# Fitting a nanobody to the helix and strand surface of Prp

This site on Prp, the ribosomal processing cysteine protease of Bacillota, mixes hydrophobic side chains with polar and acidic ones. A binder has to cover the former without burying the latter away from water or a hydrogen-bond partner. All structures and binding effects described here are computed, not measured.

Target sequence: MTRVTIFRQKGRIAGFSADGHTGFAEEGEDIVCSAVSAVTQTAVLGITEVLELPAAVEFDEARLYCMLEKGIAEAAWQKAELILETMAVGLRSIADSYGDYIKIIEREV

Starting nanobody: QVQLQESGGGSVQAGGSLRLSCVASGSNISLYIVDWYRQAPGKQRELVAGILGETVTRYGDFVKGRFTISRDNAKNTVYLQMDSLKPEDTAVYYCAARPFFGFSPEDAYWGHGTQVTVSS

In silico complex, binder last:
């Protein structure tokens, strides 16, 4: 099962953690893991490479973590928010179709 | 298809330094997550370092600040700077490229490896 935690600060999306599993899995698990990996990694690259904004990012074979850093100007924060909310829409679409393979939770931080 | 070629291996005394290079052709290396792995005889392959995009890096626990992964986009190359080398760092070092973090290492594009030998 792929687990995604979406982090919010006073209702504003600020980051996420995506945790999957390593190795081969059943076809449904592979599809979800690949889809979540693509959507979340694209969001991170949008923030760090396209917007060139600071973020705390950690990754390994089964995990991607991203959190926007403090001190980002409001205009830049709004652009990062757009990317992360777009990511969240994509993840919810995956979860709606593959609910047995992905769990999304939200956490105020 | 991306093709990878490692270089920079060799023999060095304990405490010494080596800089490994992973040169890509056929594609832009910056489009990939690039990892360095190593494998000593009779041991399983283990992660040394990885780079995602331009700035996000990771390291295996045994590295303990001794190695640094970096990239030079103009040369289409990923580097591994290896300092304070120990005999237990003796292994074949491989670079591997994959498009997303969720891809199995088996599905990555692999270089042929470069030997590093650290004598006491």
């Amino acid at each position: 099962m792929t687990r995604v935690t979406i982090f919010r600060q006073k209702g504003r999306i600020a980051g996420f953690s995506a945790d999957g599993h390593t190795g081969f899995a059943e076809e449904g698990e592979d599809i979800v893991c690949s889809a979540v990996s693509a959507v979340t990694q694209t969001a991170v690259l949008g923030i760090t490479e396209v917007l060139e904004l600071p973020a705390a990012v950690e990754f390994d074979e089964a995990r991607l973590y991203c959190m926007l850093e403090k001190g980002i100007a409001e205009a830049a924060w709004q652009k990062a928010e757009l990317i992360l909310e777009t990511m969240a829409v994509g993840l919810r679409s995956i979860a709606d179709s593959y609910g047995d393979y992905i769990k999304i939770i939200e956490r105020e931080v | 298809q991306v093709q990878l070629q490692e270089s920079g291996g060799g023999s060095v005394q304990a405490g010494g330094s080596l800089r490994l290079s992973c040169v890509a052709s056929g594609s832009n290396i910056s489009l990939y997550i690039v990892d360095w792995y190593r494998q000593a005889p009779g041991k399983q392959r283990e992660l040394v370092a990885g780079i995602l995009g331009e700035t996000v890096t990771r390291y295996g626990d045994f590295v303990k600040g001794r190695f640094t992964i970096s990239r030079d986009n103009a040369k289409n190359t990923v580097y591994l700077q290896m300092d304070s080398l120990k005999p237990e760092d003796t292994a074949v070092y491989y670079c591997a490229a994959r498009p997303f973090f969720g891809f199995s290492p088996e599905d990555a594009y692999w270089g042929h490896g470069t030997q590093v030998t650290v004598s006491s």

Numbering is sequential along each chain. Substitutions are always in the binder, and the residues they touch belong to the target. Each trial is compared with the parent, the best design so far, which changes only when a variant outperforms it.

## CDR2 and CDR3 along the target helix

Trial 1 combines G53E, R98V and G102I. G53 grazes target L45 and E49, R98 grazes E61, and G102 lies near C33, S37 and E61. The variant is predicted to bind far worse. No reliable pose emerges, though repulsion between the new glutamate and target E49 is a plausible contributor.

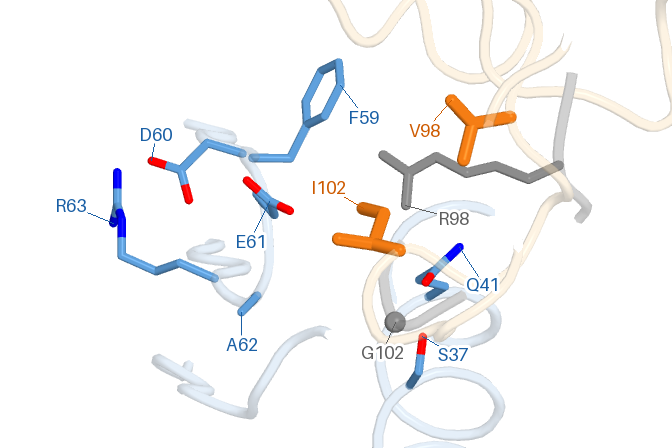
G102I and R98V near target S37, Q41 and E61, with old side chains gray, new ones orange and target residues blue. Here and below, any dashes link polar atoms that lie close in one sampled model; some don't hold up in repeat predictions, and the text doesn't count them.

Trial 2 makes T57I, P99G and P105D. The P99 backbone hydrogen-bonds to target Q41, while T57 and P105 skim F59 and E61, respectively. This set underperforms in silico. Its placement is uncertain, but aspartate may be unwelcome beside acidic E61.

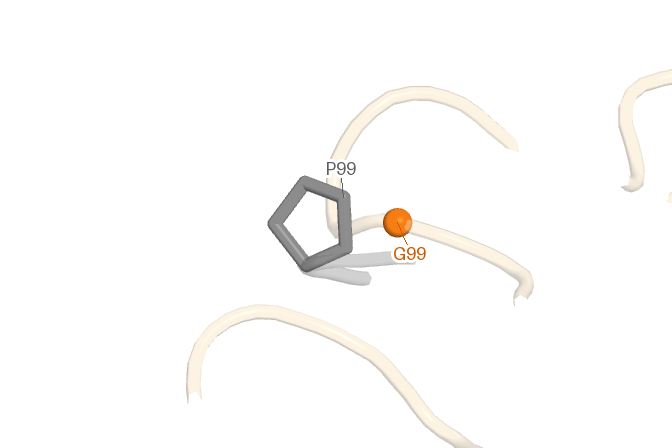
P99G, with no target residue close enough to draw.

Trial 3 introduces I33W, G53W and E54R. I33 rests on target Q41, G53 borders L45 and E49, and E54 contacts E49. The combination is predicted to be severely damaging, with no dependable pose. Two tryptophans may simply need too much room.

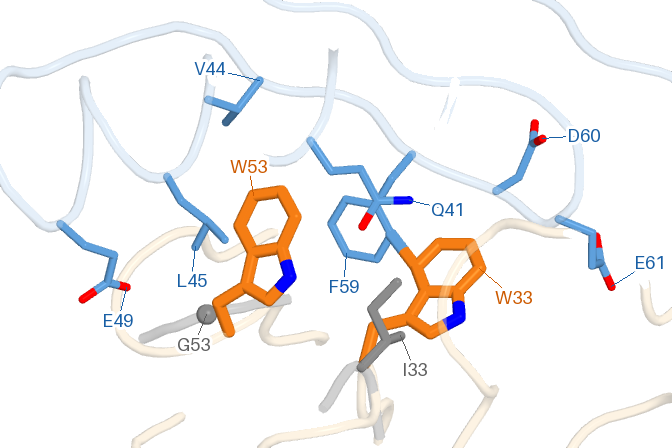
I33W and G53W near target Q41, L45, E49 and F59.

Trial 4 tests E54H alone. E54 hydrogen-bonds to target E49 through its backbone, but also brings a like charge close. The substitution is predicted to be advantageous and enters the parent. H54 keeps the backbone bond and adds another hydrogen bond to E49, while binder L52 gains packing against target L45. Replacing repulsion with a polar partner probably explains the gain.

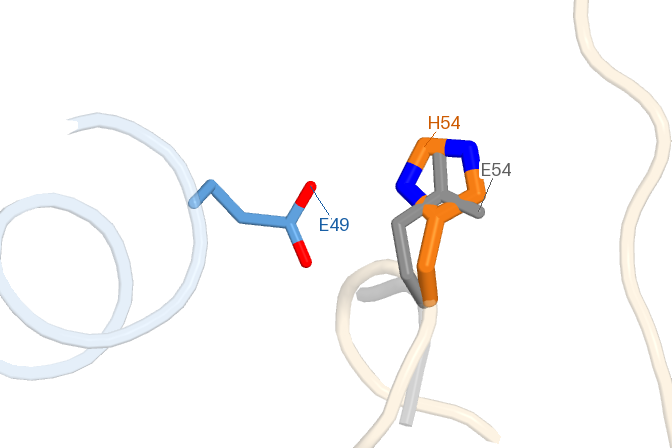
E54H beside target E49.

## CDR2 between strand and helix

Trial 5 brings I33V, I51T and R58F. I33 contacts target Q41, I51 brushes F59, and R58 lies against F59 and D60. Predicted binding is much worse. With no trustworthy pose, contacts cannot identify the cause.

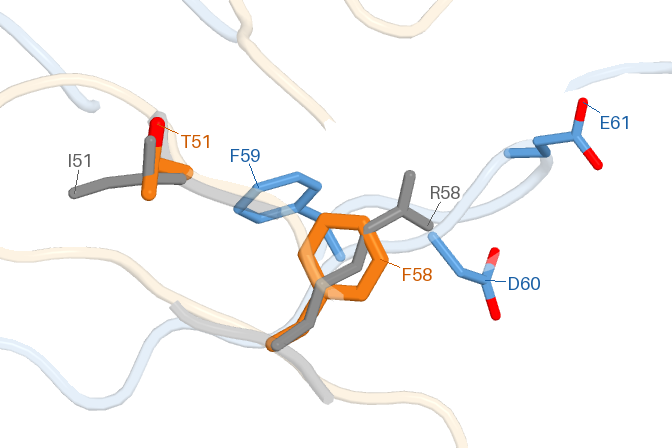
R58F and I51T near target F59, D60 and E61.

Trial 6 makes T55R, where threonine only skims target T48 and E49. It is predicted to be harmful. Arginine hydrogen-bonds to the T48 backbone and leans on target E52, but binder G102 loses its backbone bond to target S37. The local gain may come at the cost of how CDR3 sits.

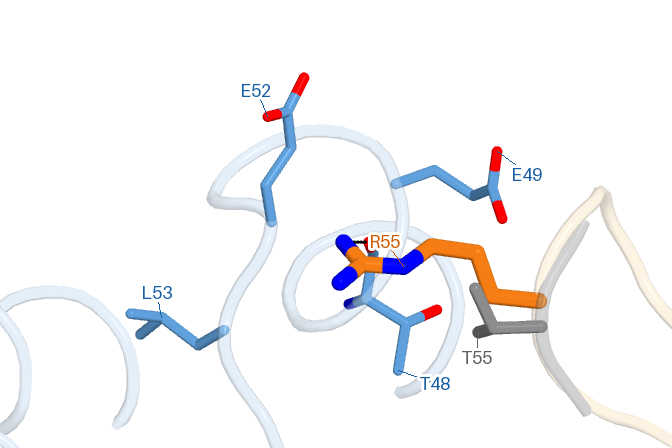
T55R with target T48, E49, E52 and L53.

## CDR3 and its neighboring loops

Trial 7 combines P99G, F101N and F103M. The P99 and F101 backbones bond to target Q41, F101 nestles against S37, A62, R63 and L64, and F103 grazes S34. The variant outperforms in silico and becomes the parent. In a shifted pose, N101 hydrogen-bonds to target H21 and S37 and touches C33, M103 meets E61, and binder L31 engages A38 and Q41. G99 makes little contact, and binder L52 leaves target L45. Glycine may let the loop resettle, although P99G also appears in the unsuccessful trial 2, and no substitution earns the credit alone.

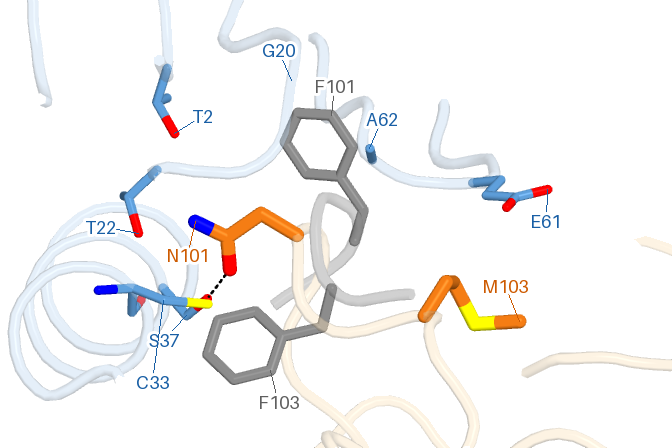
F101N and F103M near target C33, S37 and E61, with the old binder laid onto the new pose.

Trial 8 introduces Y32H, T55P and S104R. Y32 brushes target Q41, T55 brushes E49, and S104 has no steady partner. The set is predicted to be very harmful and yields no reliable pose. Proline could distort CDR2, but the sparse original contacts explain little.

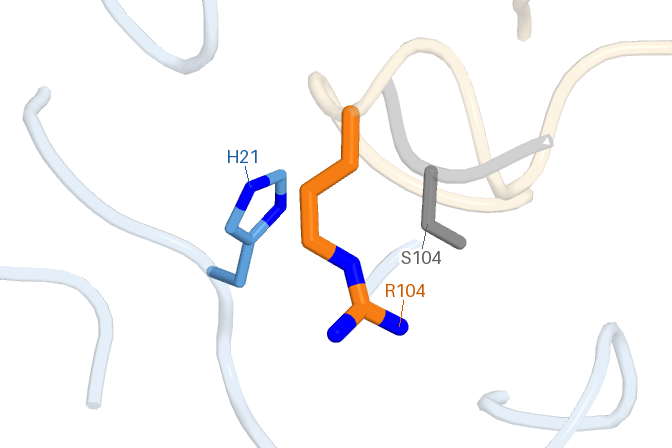
S104R near target H21, with the variant laid onto the parent's pose.

Trial 9 makes L52Y, R98Y and E106R. L52 presses against target Q41 and F59, R98 grazes those residues and D60, and E106 touches E27. The variant underperforms badly in silico and cannot be placed with confidence. Rigid tyrosine rings may crowd the surface around F59.

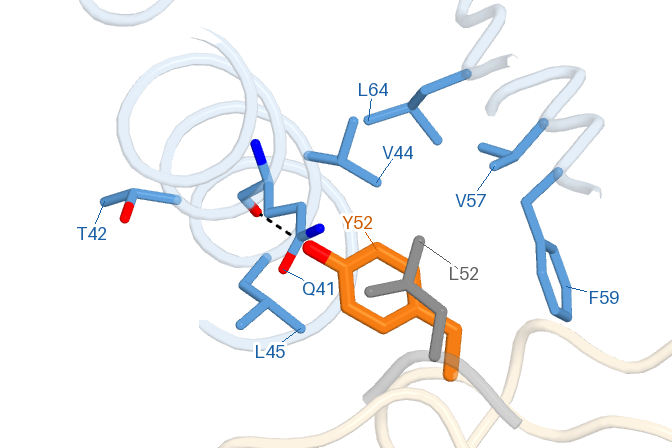
L52Y among target Q41, V44, L45 and F59.

Trial 10 tests I33L, T55S and E106D. I33 rests on target Q41 and F59, T55 skims E49, and E106 meets E27. Though conservative, the substitutions are predicted to be strongly damaging together. L33 keeps only F59, D106 loses contact, and the shifted pose separates binder L31 from target A38 and Q41. New CDR2 contacts with L45, T48 and F59 apparently do not compensate.

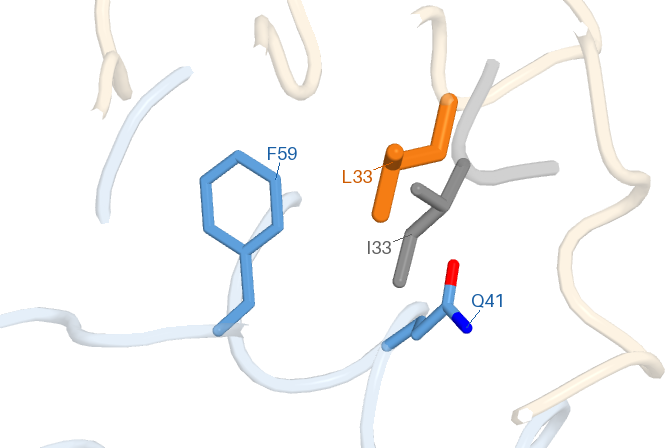
I33L beside target Q41 and F59.

## The strand edge and the adjoining pocket

Trial 11 combines V56I, R58N and S104L. V56 lies on target V57 and F59, R58 touches F59 and forms a salt bridge with D60, and S104 has no stable contact. This design is predicted to bind better, so all three carry forward. I56 keeps valine's partners, N58 trades the salt bridge for a bond to the F59 backbone, and L104 remains unengaged. Binder L52 regains target L45, and binder N101 switches a hydrogen bond from S37 to C33. A snugger CDR2 fit is one possible explanation.

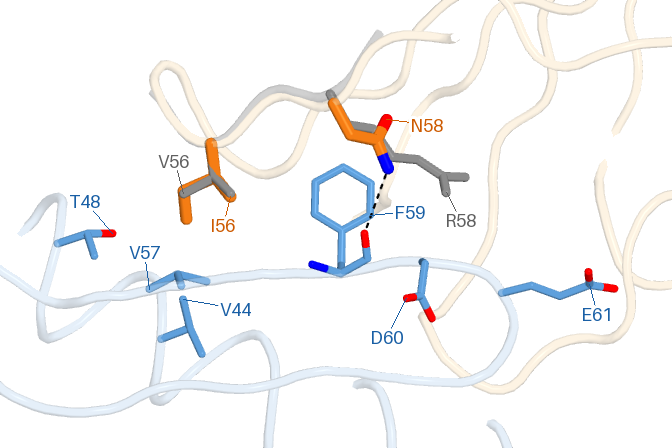
V56I and R58N near target T48, V57, F59 and D60.

Trial 12 makes N58K, F100L and L104S. N58 bonds to target F59, and L104 lacks a partner. F100 now occupies a pocket lined by target A18, V36, S37, A62, R63 and L64, with backbone bonds to Q41 and A62. The variant underperforms in silico. K58 preserves the F59 contacts, but the pose shifts and L100 settles by A38, Q41 and L45. Binder M103 reaches S37 and A62, while binder L31 disengages. The rearrangement may only partly replace the lost packing.

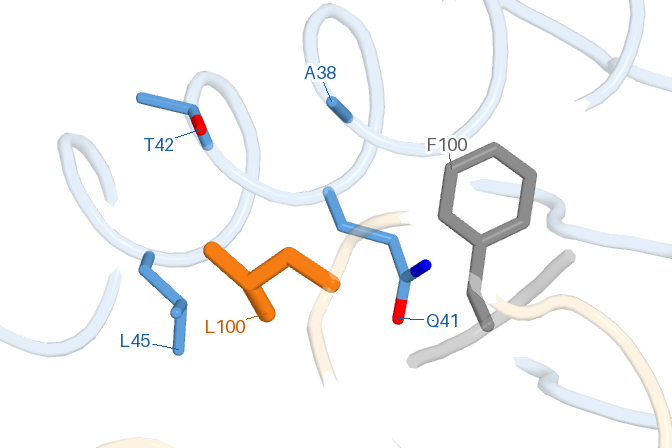
F100L near target A38, Q41 and L45, with the old binder laid onto the new pose.

Trial 13 brings N28L, I56V and N58K. N28 has no steady contact, I56 covers target V57 and F59, and N58 bonds to F59. Much worse binding is predicted. Yet K58 adds a salt bridge to D60 and V56 adds packing on T48. Binder L31 again loses A38 and Q41, but the contacts do not explain so large a decline.

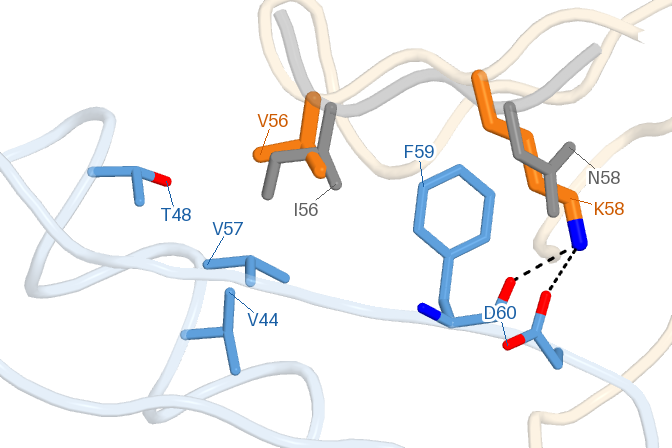
I56V and N58K beside target T48, V57, F59 and D60.

## The helix face and the surface beside F59

Trial 14 introduces L52M, H54P and M103F. L52 spans target L45 and F59, H54 hydrogen-bonds to E49, and M103 touches H21. The combination is predicted to be highly damaging, leaving no credible pose. Proline lacks both a backbone NH and a polar side chain, so it probably forfeits the E49 bonds.

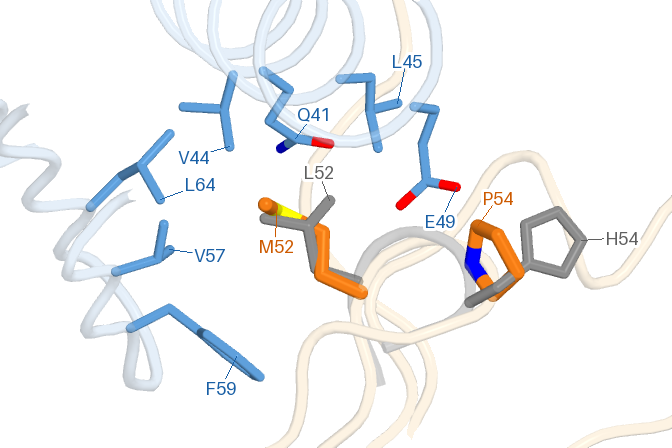
L52M and H54P near target L45, E49 and F59.

Trial 15 tests I33R, G53K and F100T. I33 contacts target Q41 and F59, G53 borders L45 and E49, and F100 fills the pocket. In silico, the variant underperforms by a wide margin, and its pose is unresolved. Long charged side chains may fit poorly beside L45 and F59, while threonine offers little hydrophobic surface.

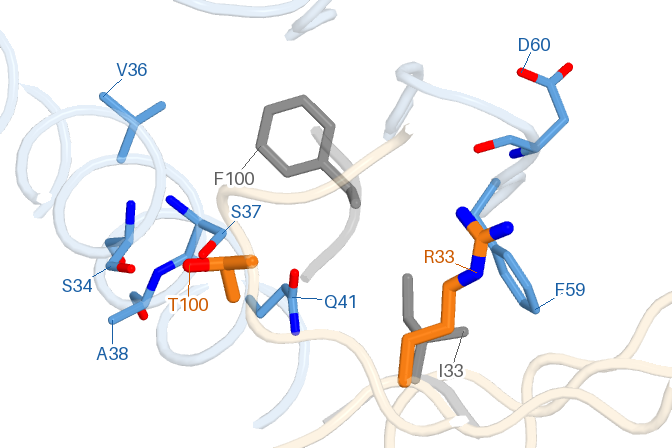
F100T and I33R near target S37, Q41 and F59, with the variant laid onto the parent's pose.

Trial 16 makes I51F, L104V and E106I. I51 grazes target F59, and the other two have no lasting contacts. This variant is predicted to bind far worse and has no reliable placement. Contacts offer no explanation, though the nanobody's own packing may be disturbed.

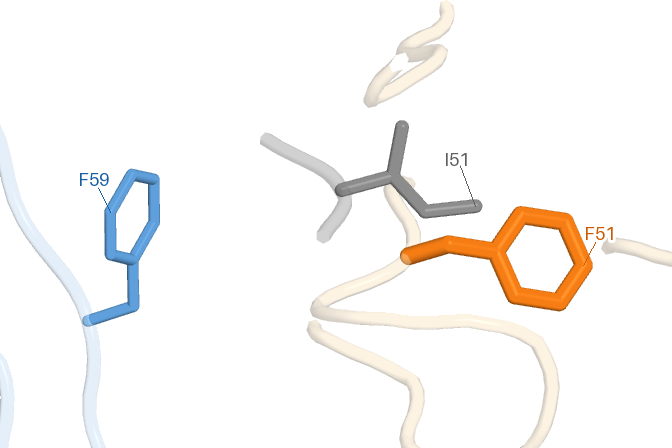
I51F beside target F59.

Trial 17 combines I33V, G53L and F100L. I33 leans on target Q41 and F59, G53 skims L45 and E49, and F100 sits in the pocket. The set is predicted to be very harmful. No dependable pose results, as in every trial replacing G53, which suggests little room for a side chain there.

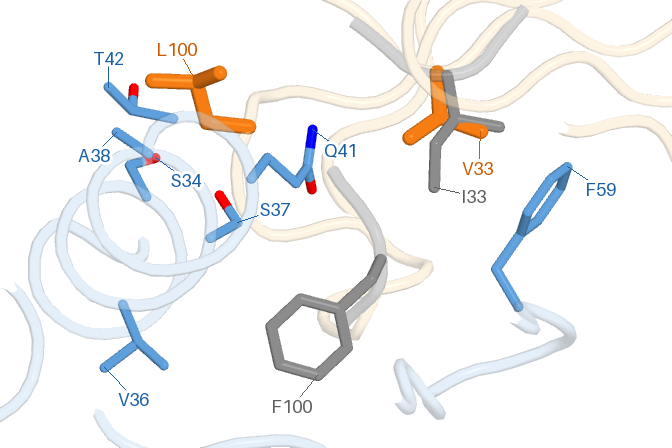
F100L and I33V near target S37, A38, Q41 and F59, with the variant laid onto the parent's pose.

Trial 18 introduces L52F, G99S and F100I. L52 contacts target L45 and F59, G99 brushes S37 and Q41, and F100 holds the pocket. The design underperforms heavily in silico. F52 extends its packing to Q41, V44 and L64, but I100 touches only Q41, S99 hardly engages, and binder L31 detaches. Withdrawal from the pocket plausibly outweighs the added aromatic contact.

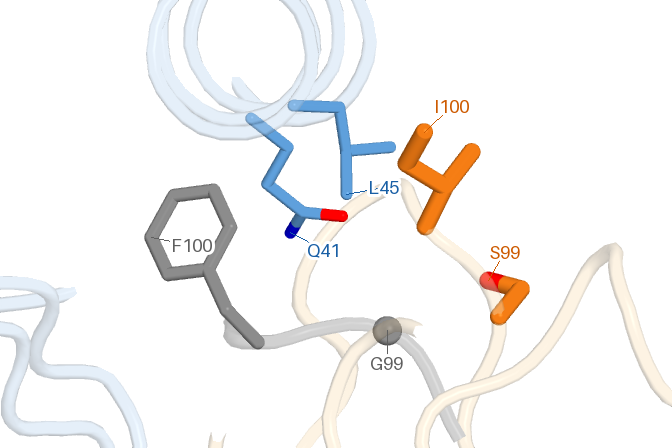
F100I and G99S near target Q41 and L45, with the old binder laid onto the new pose.

Trial 19 makes I33V, N58R and F100L. I33 rests on target Q41 and F59, N58 bonds to the F59 backbone, and F100 occupies the pocket. The combination is predicted to be helpful and is kept. R58 restores the D60 salt bridge, while V33 makes only light contact. In a shifted pose, L100 lies against Q41 and L45, with backbone bonds to A38 and Q41. Binder L31 lets go, but binder I56, R98 and N101 gain contacts with target T48, Q41 and S34, respectively. Since I33V and F100L also occur together in trial 17, their value seems to depend on the accompanying residues.

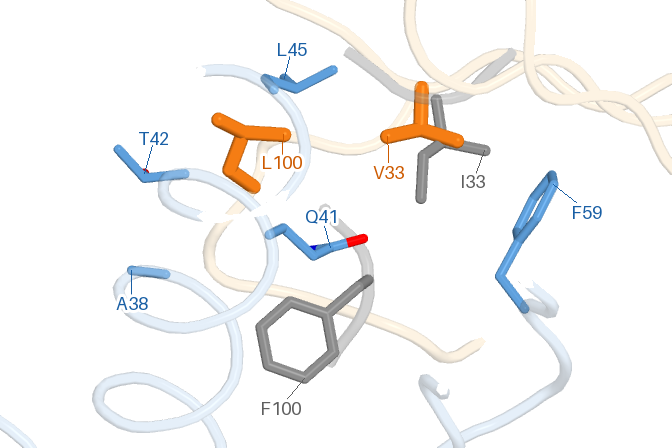
F100L and I33V near target A38, Q41, L45 and F59, with the old binder laid onto the new pose.

## The whole interface

The trial 19 design is the best overall, with a confidently modelled interface and far better predicted binding than the start. It carries I33V, E54H, V56I, P99G, F100L, F101N, F103M and S104L.

Final sequence: QVQLQESGGGSVQAGGSLRLSCVASGSNISLYVVDWYRQAPGKQRELVAGILGHTITRYGDFVKGRFTISRDNAKNTVYLQMDSLKPEDTAVYYCAARGLNGMLPEDAYWGHGTQVTVSS

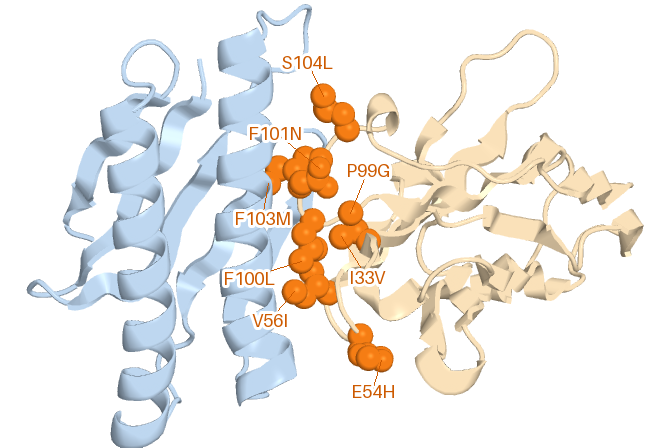
The final complex, with the target pale blue, the binder pale orange and side chains that differ from the start as orange spheres.

In CDR2, the predictions favor aliphatic side chains at binder positions 52 and 56, covering target L45, T48, V57 and F59. Position 54 suits a hydrogen-bond partner for target E49, and histidine there is the only gain isolated by a single substitution. At position 58, improved designs use either arginine to pair with target D60 or asparagine to reach the F59 backbone.

In CDR3, they favor backbone hydrogen bonds to target S34, A38, Q41 and A62, with binder R98 also bonding to Q41 and binder L100 covering Q41 and L45. The pocket by target S37, A62, R63 and L64 appears to want a sizeable hydrophobic side chain, supplied at different stages by binder F101, F100 and finally M103.

The predictions argue against glutamate at binder position 54 and arginine at 55. Less certainly, because the evidence comes from combined substitutions, they also discourage replacing G53 or I51, putting proline in CDR2, and placing aromatic rings at 33 or 52.